# Editing a nanobody against a phage tail assembly protein

The target is a phage tail assembly protein, or possibly one domain of it: MARYDHEKLIEGLNNLTGFDFTKAELRVRREGDVMPDITFSKRFQAEIAAIALKESAKVLMTMPISDFAEMCAEVGVFLLRGSAEKKGLHLDNNAEELPSDLESAEA

The starting binder is a nanobody of 116 residues: QVQLVESGGGLVQPGGRLRLSCAASGFTFSRWPMQWYRQSPGTERELVAAISHKGDILDYGDSVKGRFTISRDNAKTTVYLEMNSLKPEDTATYYCSAFISGLFYWGRGTQVTVSS

Computed backbone of the complex, before any changes:
Amino acid sequence: MARYDHEKLIEGLNNLTGFDFTKAELRVRREGDVMPDITFSKRFQAEIAAIALKESAKVLMTMPISDFAEMCAEVGVFLLRGSAEKKGLHLDNNAEELPSDLESAEA
Amino acid sequence: QVQLVESGGGLVQPGGRLRLSCAASGFTFSRWPMQWYRQSPGTERELVAAISHKGDILDYGDSVKGRFTISRDNAKTTVYLEMNSLKPEDTATYYCSAFISGLFYWGRGTQVTVSS
Repeated sequence: MARYDHEKLIEGLNNLTGFDFTKAELRVRREGDVMPDITFSKRFQAEIAAIALKESAKVLMTMPISDFAEMCAEVGVFLLRGSAEKKGLHLDNNAEELPSDLESAEA
Repeated sequence: QVQLVESGGGLVQPGGRLRLSCAASGFTFSRWPMQWYRQSPGTERELVAAISHKGDILDYGDSVKGRFTISRDNAKTTVYLEMNSLKPEDTATYYCSAFISGLFYWGRGTQVTVSS
């Protein structure tokens, strides 16, 4: 059973920018997290959630582990959905490459 | 059910001291972290200090580090905020908070005014 404010988290995530991402990554890396893709770090996911909720990450980390894991997973899913939306924009980039495909067809 | 009652606020001169208390009831106090937040008119509520269920310091707001100290007494179900070297910028309503199973609970607040 989720105990954190899911709606506030999603609303806050939608308001974040790359500046928030970079700030969270720098903080987490400075604390010694060496995860190659930081988006899979639970500590990073908690930092992003804290920014989105406007709360202390250290306070959020006091949640029972199941609630904490669910909150972190929500952040992870959100970041992946953004990647899927960029693949949709890639279809626009494919449109710009269509002339290249047409030239190949000439051959 | 969850009740948080702050006390100890008031008017104090710059450089002065205050001690806030928050009496808690309606939940198992010793199992959950406690916090102090503050809010000035026209601003968002901000964290001042947080303490774990065992009494370990979790966090302080950047503007109060070194000047404020949070503590708790589980036997008295009370959390405290010792405020030293007070500045006009510390003027705010101070709220006691409990973070229980991912939900924040709030007191009504106590006013602290730092003025000449």

Residues are numbered sequentially along each chain, not by an antibody scheme. All structures and outcomes here come from computation, and none from experiment.

The binder sits mainly against the target's stretch from Lys54 to Pro64. Its CDR3 loop lays Phe99 against target Val59, Leu60 and Met63, Phe104 against Glu55 and Val59, and Leu103 against Arg3. CDR1, CDR2 and the framework make further contacts along the same stretch.

Each variant is compared with the template, the best design so far. Edits always refer to the binder.

## Leucine 47 to isoleucine, serine 101 to asparagine, glycine 102 to alanine

What comes of one modest framework edit and two in CDR3?

Result: A predicted loss. In the template, Leu47 grazes target Ser56, Ser101 grazes Arg3, Pro64 and Asp67, and Gly102 grazes Arg3, Tyr4 and Met63. The variant cannot be placed with confidence, and these light contacts do not explain why.

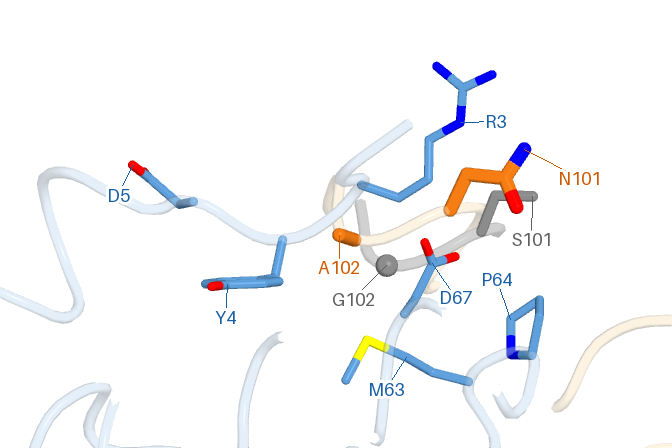
Asn101 and Ala102 overlaid on the template's pose near target Arg3, Met63 and Asp67, with old side chains gray, new ones orange and target residues blue. Here and below, any dashes link polar atoms that lie close in one sampled model; the text goes by what most predictions agree on, which may be fewer bonds.

## Phenylalanine 104 to histidine

Can a different ring serve at this CDR3 position?

Result: The predicted loss is large, and the pose becomes uncertain. Phe104 rests against target Glu55 and Val59. Histidine is smaller and more polar, so it probably covers the valine's nonpolar surface less well.

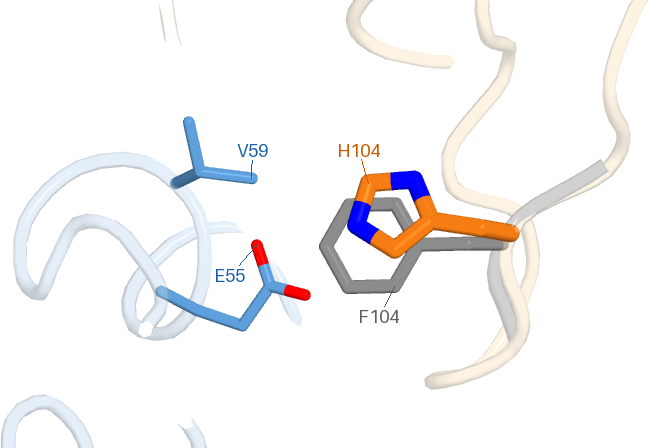
His104 overlaid on the template's pose, with target Glu55 and Val59.

## Phenylalanine 99 to tyrosine, glycine 102 to tryptophan

How does CDR3 fare with more aromatic bulk?

Result: It suffers a large predicted loss, with no reliable pose. Tyrosine brings a hydroxyl to the nonpolar patch of target Val59, Leu60 and Met63, while tryptophan may crowd the space beside Gly102. Either could be responsible.

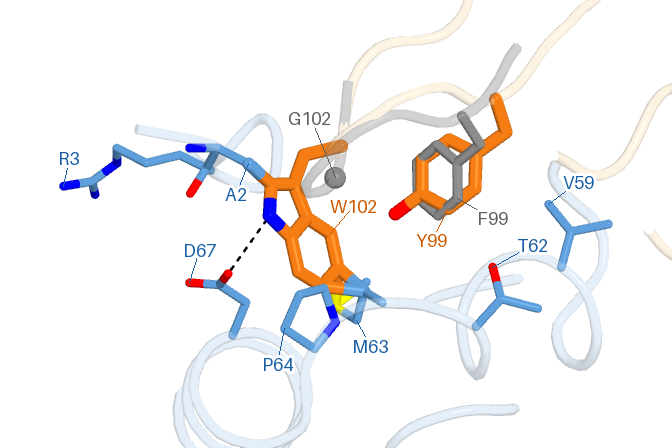
Tyr99 and Trp102 with target Arg3, Val59, Met63 and Asp67.

## Serine 101 to lysine, glycine 102 to glutamate

Do opposite charges suit these CDR3 neighbours?

Result: The pair gives a predicted loss. The original residues lie lightly against a region holding target Arg3 and Asp67, so charges could meet attraction or repulsion. Without a dependable pose, neither can be established.

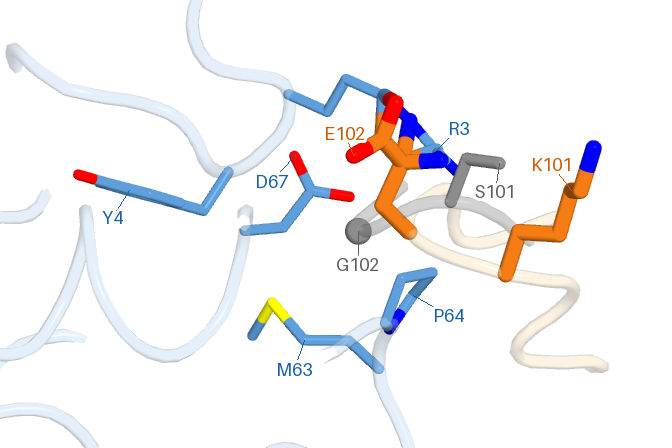
Lys101 and Glu102 with target Arg3, Met63 and Asp67.

## Leucine 47 to phenylalanine, alanine 50 to threonine

What if a framework residue and a CDR2 residue both grow?

Result: A large loss is predicted, and the binder's placement is unclear. Leu47 only brushes target Ser56, as Ala50 does Val59. A ring and a branched side chain may need more room than is available.

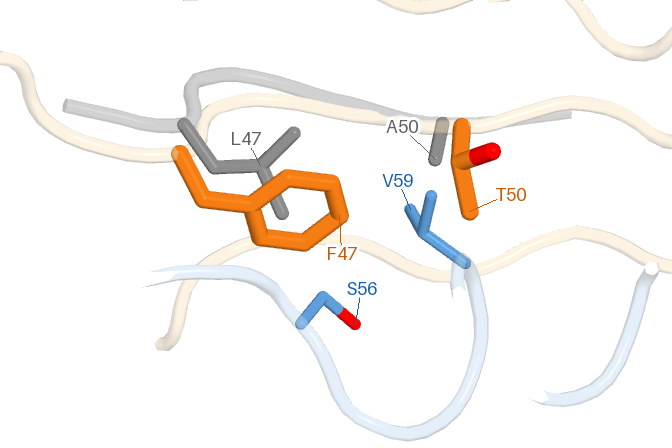
Phe47 and Thr50 with target Ser56 and Val59.

## Phenylalanine 99 to leucine

Is a smaller nonpolar residue enough at this CDR3 position?

Result: This edit alone brings a large predicted loss and leaves the pose in doubt. Phe99 spans target Val59, Leu60 and Met63. Leucine is also hydrophobic, which suggests that the ring's size and flat shape matter too.

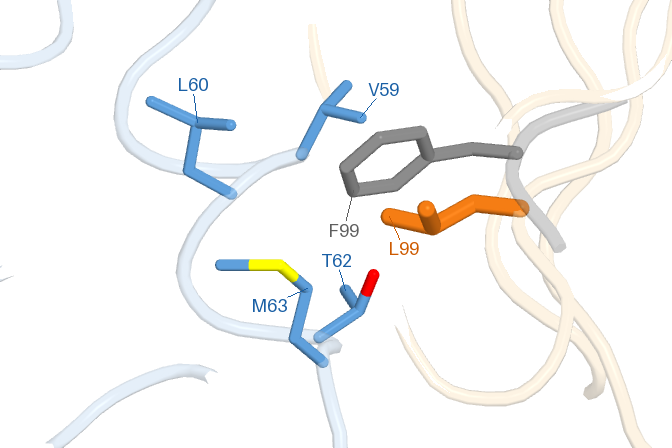
Leu99 with target Val59, Leu60, Thr62 and Met63.

## Leucine 47 to phenylalanine, serine 101 to glutamate, phenylalanine 104 to glutamate

How does a framework ring combine with two acidic CDR3 residues?

Result: The variant shows a large predicted loss and no trustworthy pose. Glu104 replaces a ring beside target Glu55, and Glu101 replaces a serine near Asp67. Repulsion is plausible at both, though neither can be separated from the added bulk of Phe47.

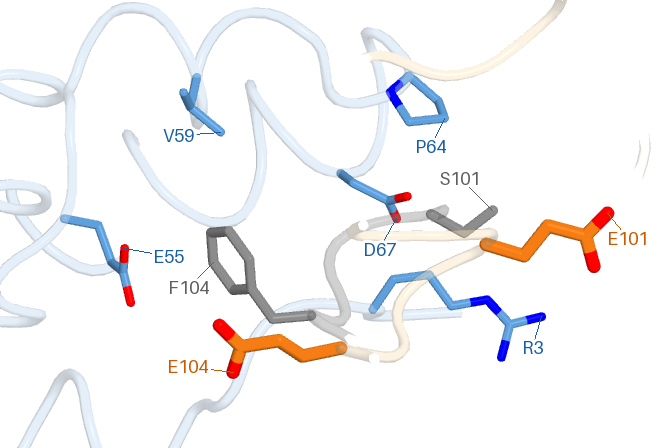
Glu101 and Glu104 overlaid on the template's pose, with target Glu55, Val59 and Asp67.

## Phenylalanine 99 to aspartate, serine 101 to tyrosine, leucine 103 to phenylalanine

What follows when CDR3 gives up one ring and adds two elsewhere?

Result: A large predicted loss follows, with the pose unresolved. Aspartate is costly to bury against target Val59, Leu60 and Met63, making it a likely contributor. The new rings, both at positions near target Arg3, cannot be judged separately.

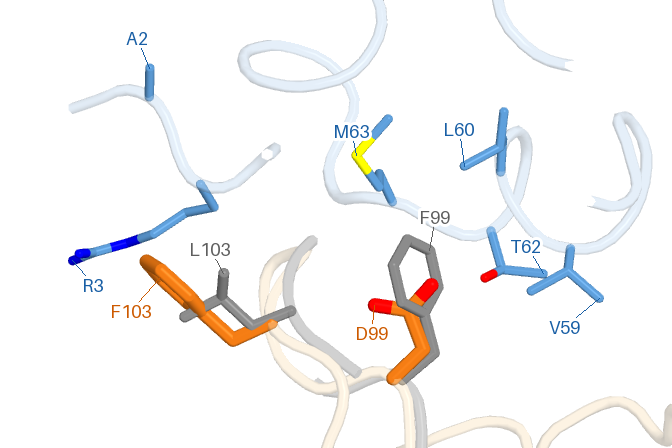
Asp99 and Phe103 overlaid on the template's pose, with target Arg3, Val59, Leu60 and Met63.

## Serine 101 to lysine, glycine 102 to tyrosine, phenylalanine 104 to asparagine

Does CDR3 accommodate a charge, a ring and a small amide together?

Result: The combination is a large predicted loss. Asparagine removes the ring that covers target Val59, while lysine and tyrosine enlarge two small residues near Arg3. No convincing pose emerges to show which matters most.

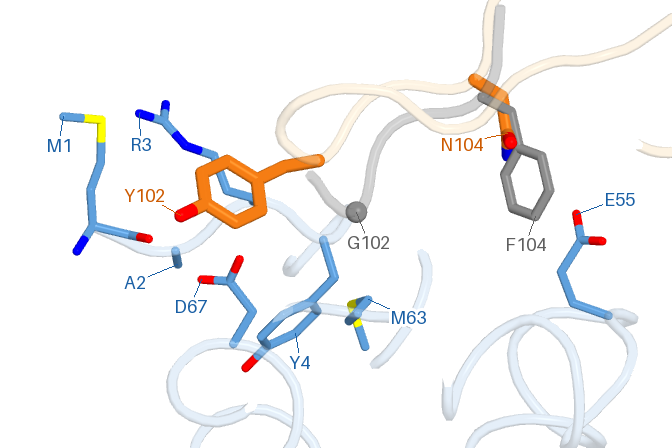
Tyr102 and Asn104 overlaid on the template's pose, with target Arg3, Tyr4, Glu55 and Met63.

## Serine 101 to asparagine, glycine 102 to alanine

What do these two CDR3 edits do with Leu47 left in place?

Result: They give a predicted gain, and this variant becomes the template. Where Gly102 only skimmed the target, Ala102 sits firmly against Met63 and Asp67. Asn101 keeps light contact with target Pro64 and Asp67 but leaves Arg3. Alanine's methyl group may fill a small gap and steady the loop, although the gain belongs to the pair.

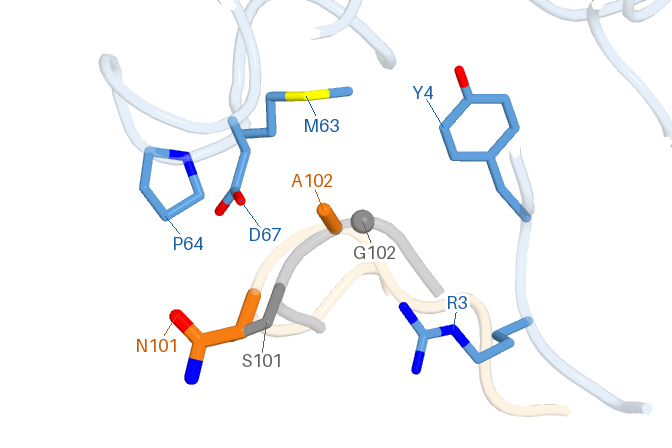
Asn101 and Ala102 with target Met63, Pro64 and Asp67.

## Arginine 31 to lysine, histidine 53 to asparagine, aspartate 56 to glutamate

Do conservative edits in CDR1 and CDR2 make a difference?

Result: A gain is predicted, and all three join the template. None of these positions touches the target steadily before or after, so the contacts offer no explanation.

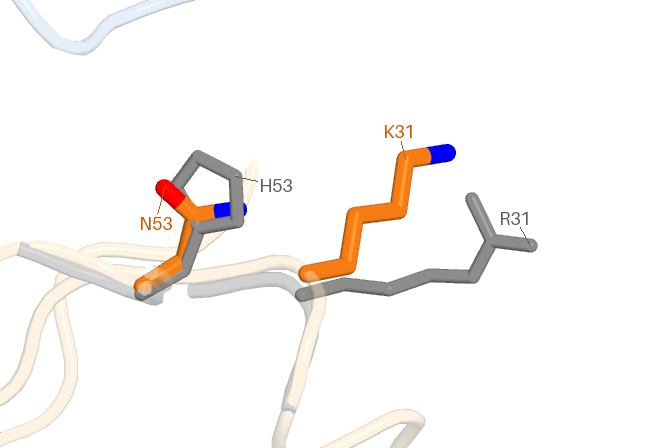
Lys31 and Asn53, with no target residue close enough to draw.

## Leucine 47 to isoleucine

What does this framework edit do alone?

Result: The prediction is essentially unchanged, so the template keeps Leu47. Isoleucine preserves the faint contact with target Ser56 and adds an equally faint one with Val59. This leaves its earlier predicted loss alongside Asn101 and Ala102 unexplained, though the template has since changed elsewhere.

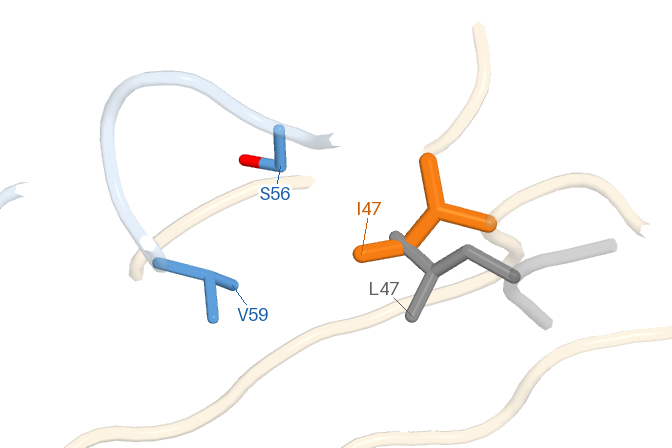
Ile47 with target Ser56 and Val59.

## Phenylalanine 104 to glutamine

Can a flexible amide stand in for this CDR3 ring?

Result: The edit causes a large predicted loss, with no secure pose. Glutamine could in principle hydrogen-bond to target Glu55, but it offers Val59 little nonpolar surface. As with histidine, the broad hydrophobic face seems to be what is missing.

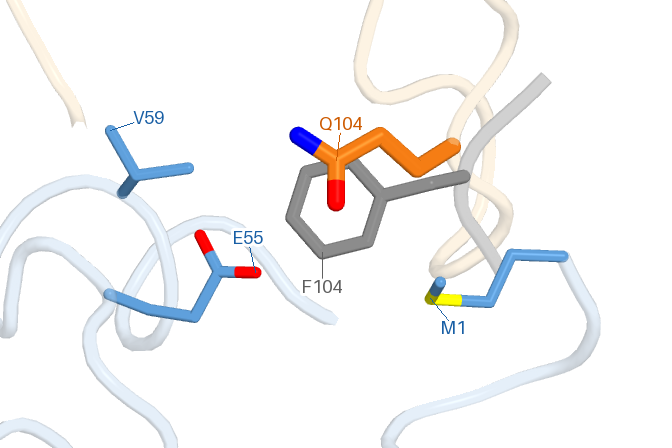
Gln104 with target Met1, Glu55 and Val59.

## Phenylalanine 99 to tryptophan, leucine 103 to isoleucine, phenylalanine 104 to isoleucine

What if three CDR3 residues change shape but stay hydrophobic?

Result: The outcome is a large predicted loss and an uncertain pose. Both phenylalanines around target Val59 are replaced, one by a bigger ring and one by a branched chain, and the residue against Arg3 changes too. Hydrophobicity alone appears insufficient, but no single edit can be blamed.

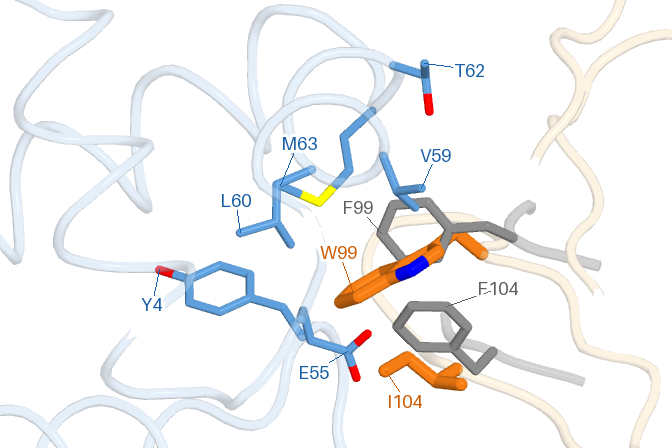
Trp99 and Ile104 with target Glu55, Val59, Leu60 and Met63.

## Leucine 103 to glutamine

How does a polar residue fare at this CDR3 position?

Result: It brings a large predicted gain and enters the template. Leu103 simply leans against target Arg3, whereas Gln103 hydrogen-bonds to that residue's backbone. Binder Asn101 also settles against Arg3. An amide can pair with exposed backbone groups as leucine's side chain cannot, and this probably helps hold the target's N-terminal loop against CDR3.

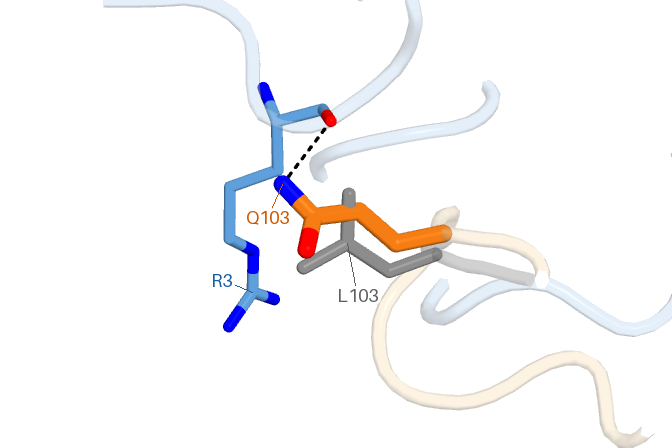
Gln103 with target Arg3.

## Glutamine 103 to tyrosine

What does an aromatic side chain do in the same place?

Result: Tyrosine produces a large predicted loss, so Gln103 stays. The ring lies along target Met1, Ala2 and Arg3, and new backbone hydrogen bonds join binder Ala102 to target Tyr4 and binder Phe104 to target Ala2. However, glutamine's hydrogen bond disappears, as does the close fit of Asn101 with Arg3 and of Ala102 with Arg3 and Tyr4. The new contacts apparently do not compensate.

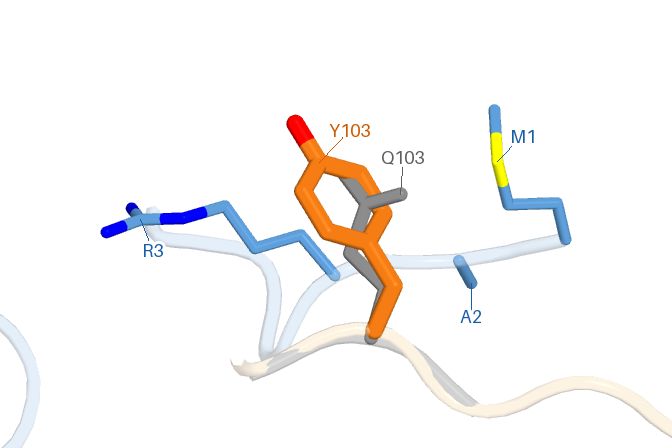
Tyr103 with target Met1, Ala2 and Arg3.

## Alanine 50 to glycine, phenylalanine 99 to tryptophan

Does a smaller CDR2 residue pair well with a larger CDR3 ring?

Result: A large predicted loss results, without a reliable pose. Glycine removes a methyl group that grazes target Val59, and tryptophan may be too big for the patch Phe99 occupies. Their effects cannot be separated.

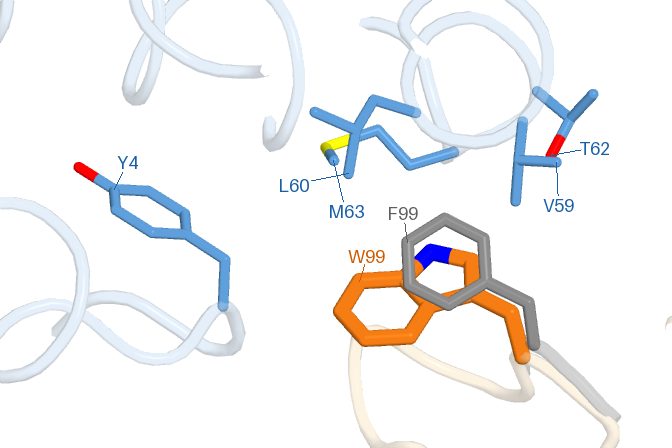
Trp99 overlaid on the template's pose, with target Val59, Leu60 and Met63.

## The resulting design

The best design overall has this sequence: QVQLVESGGGLVQPGGRLRLSCAASGFTFSKWPMQWYRQSPGTERELVAAISNKGEILDYGDSVKGRFTISRDNAKTTVYLEMNSLKPEDTATYYCSAFINAQFYWGRGTQVTVSS

It carries Lys31, Asn53, Glu56, Asn101, Ala102 and Gln103. Together they give a large predicted gain over the start, and the interface is modelled with confidence.

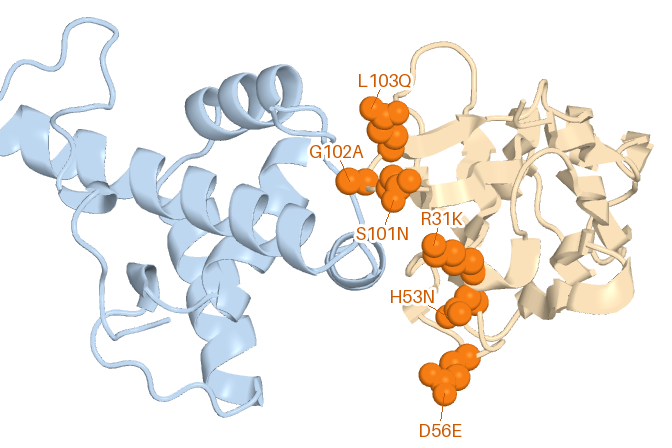
The whole complex, with the target pale blue, the binder pale orange and the side chains that differ from the start as orange spheres.

## What this target wants from a binder

The predictions favor phenylalanine at binder positions 99 and 104, covering target Val59 and its neighbours Leu60, Met63 and Glu55. Every variant replacing either ring shows a large predicted loss, although only Leu99, His104 and Gln104 are tested alone.

At the target's N-terminal loop, they favor amides flanking a small residue. Binder Gln103 hydrogen-bonds to the backbone of target Arg3, Asn101 also hydrogen-bonds to Arg3, and Ala102 nestles among Arg3, Tyr4, Met63 and Asp67. Glutamine has the clearest support, outperforming both leucine and tyrosine.

Other contacts persist throughout the accepted designs but are never tested by an edit. Binder Trp32 meets target Pro64, Pro33 and Leu58 meet Thr62, and Gln35 meets Val59. Binder Tyr37 and Asp59 hydrogen-bond to target Glu55 and Ser56 respectively, and binder Glu44 forms a salt bridge with Lys54.

The predictions argue against replacing either phenylalanine or putting tyrosine at binder position 103. They also discourage bulky or charged residues at 101 and 102, a ring at 47 and changes to Ala50, though that evidence comes only from combined edits.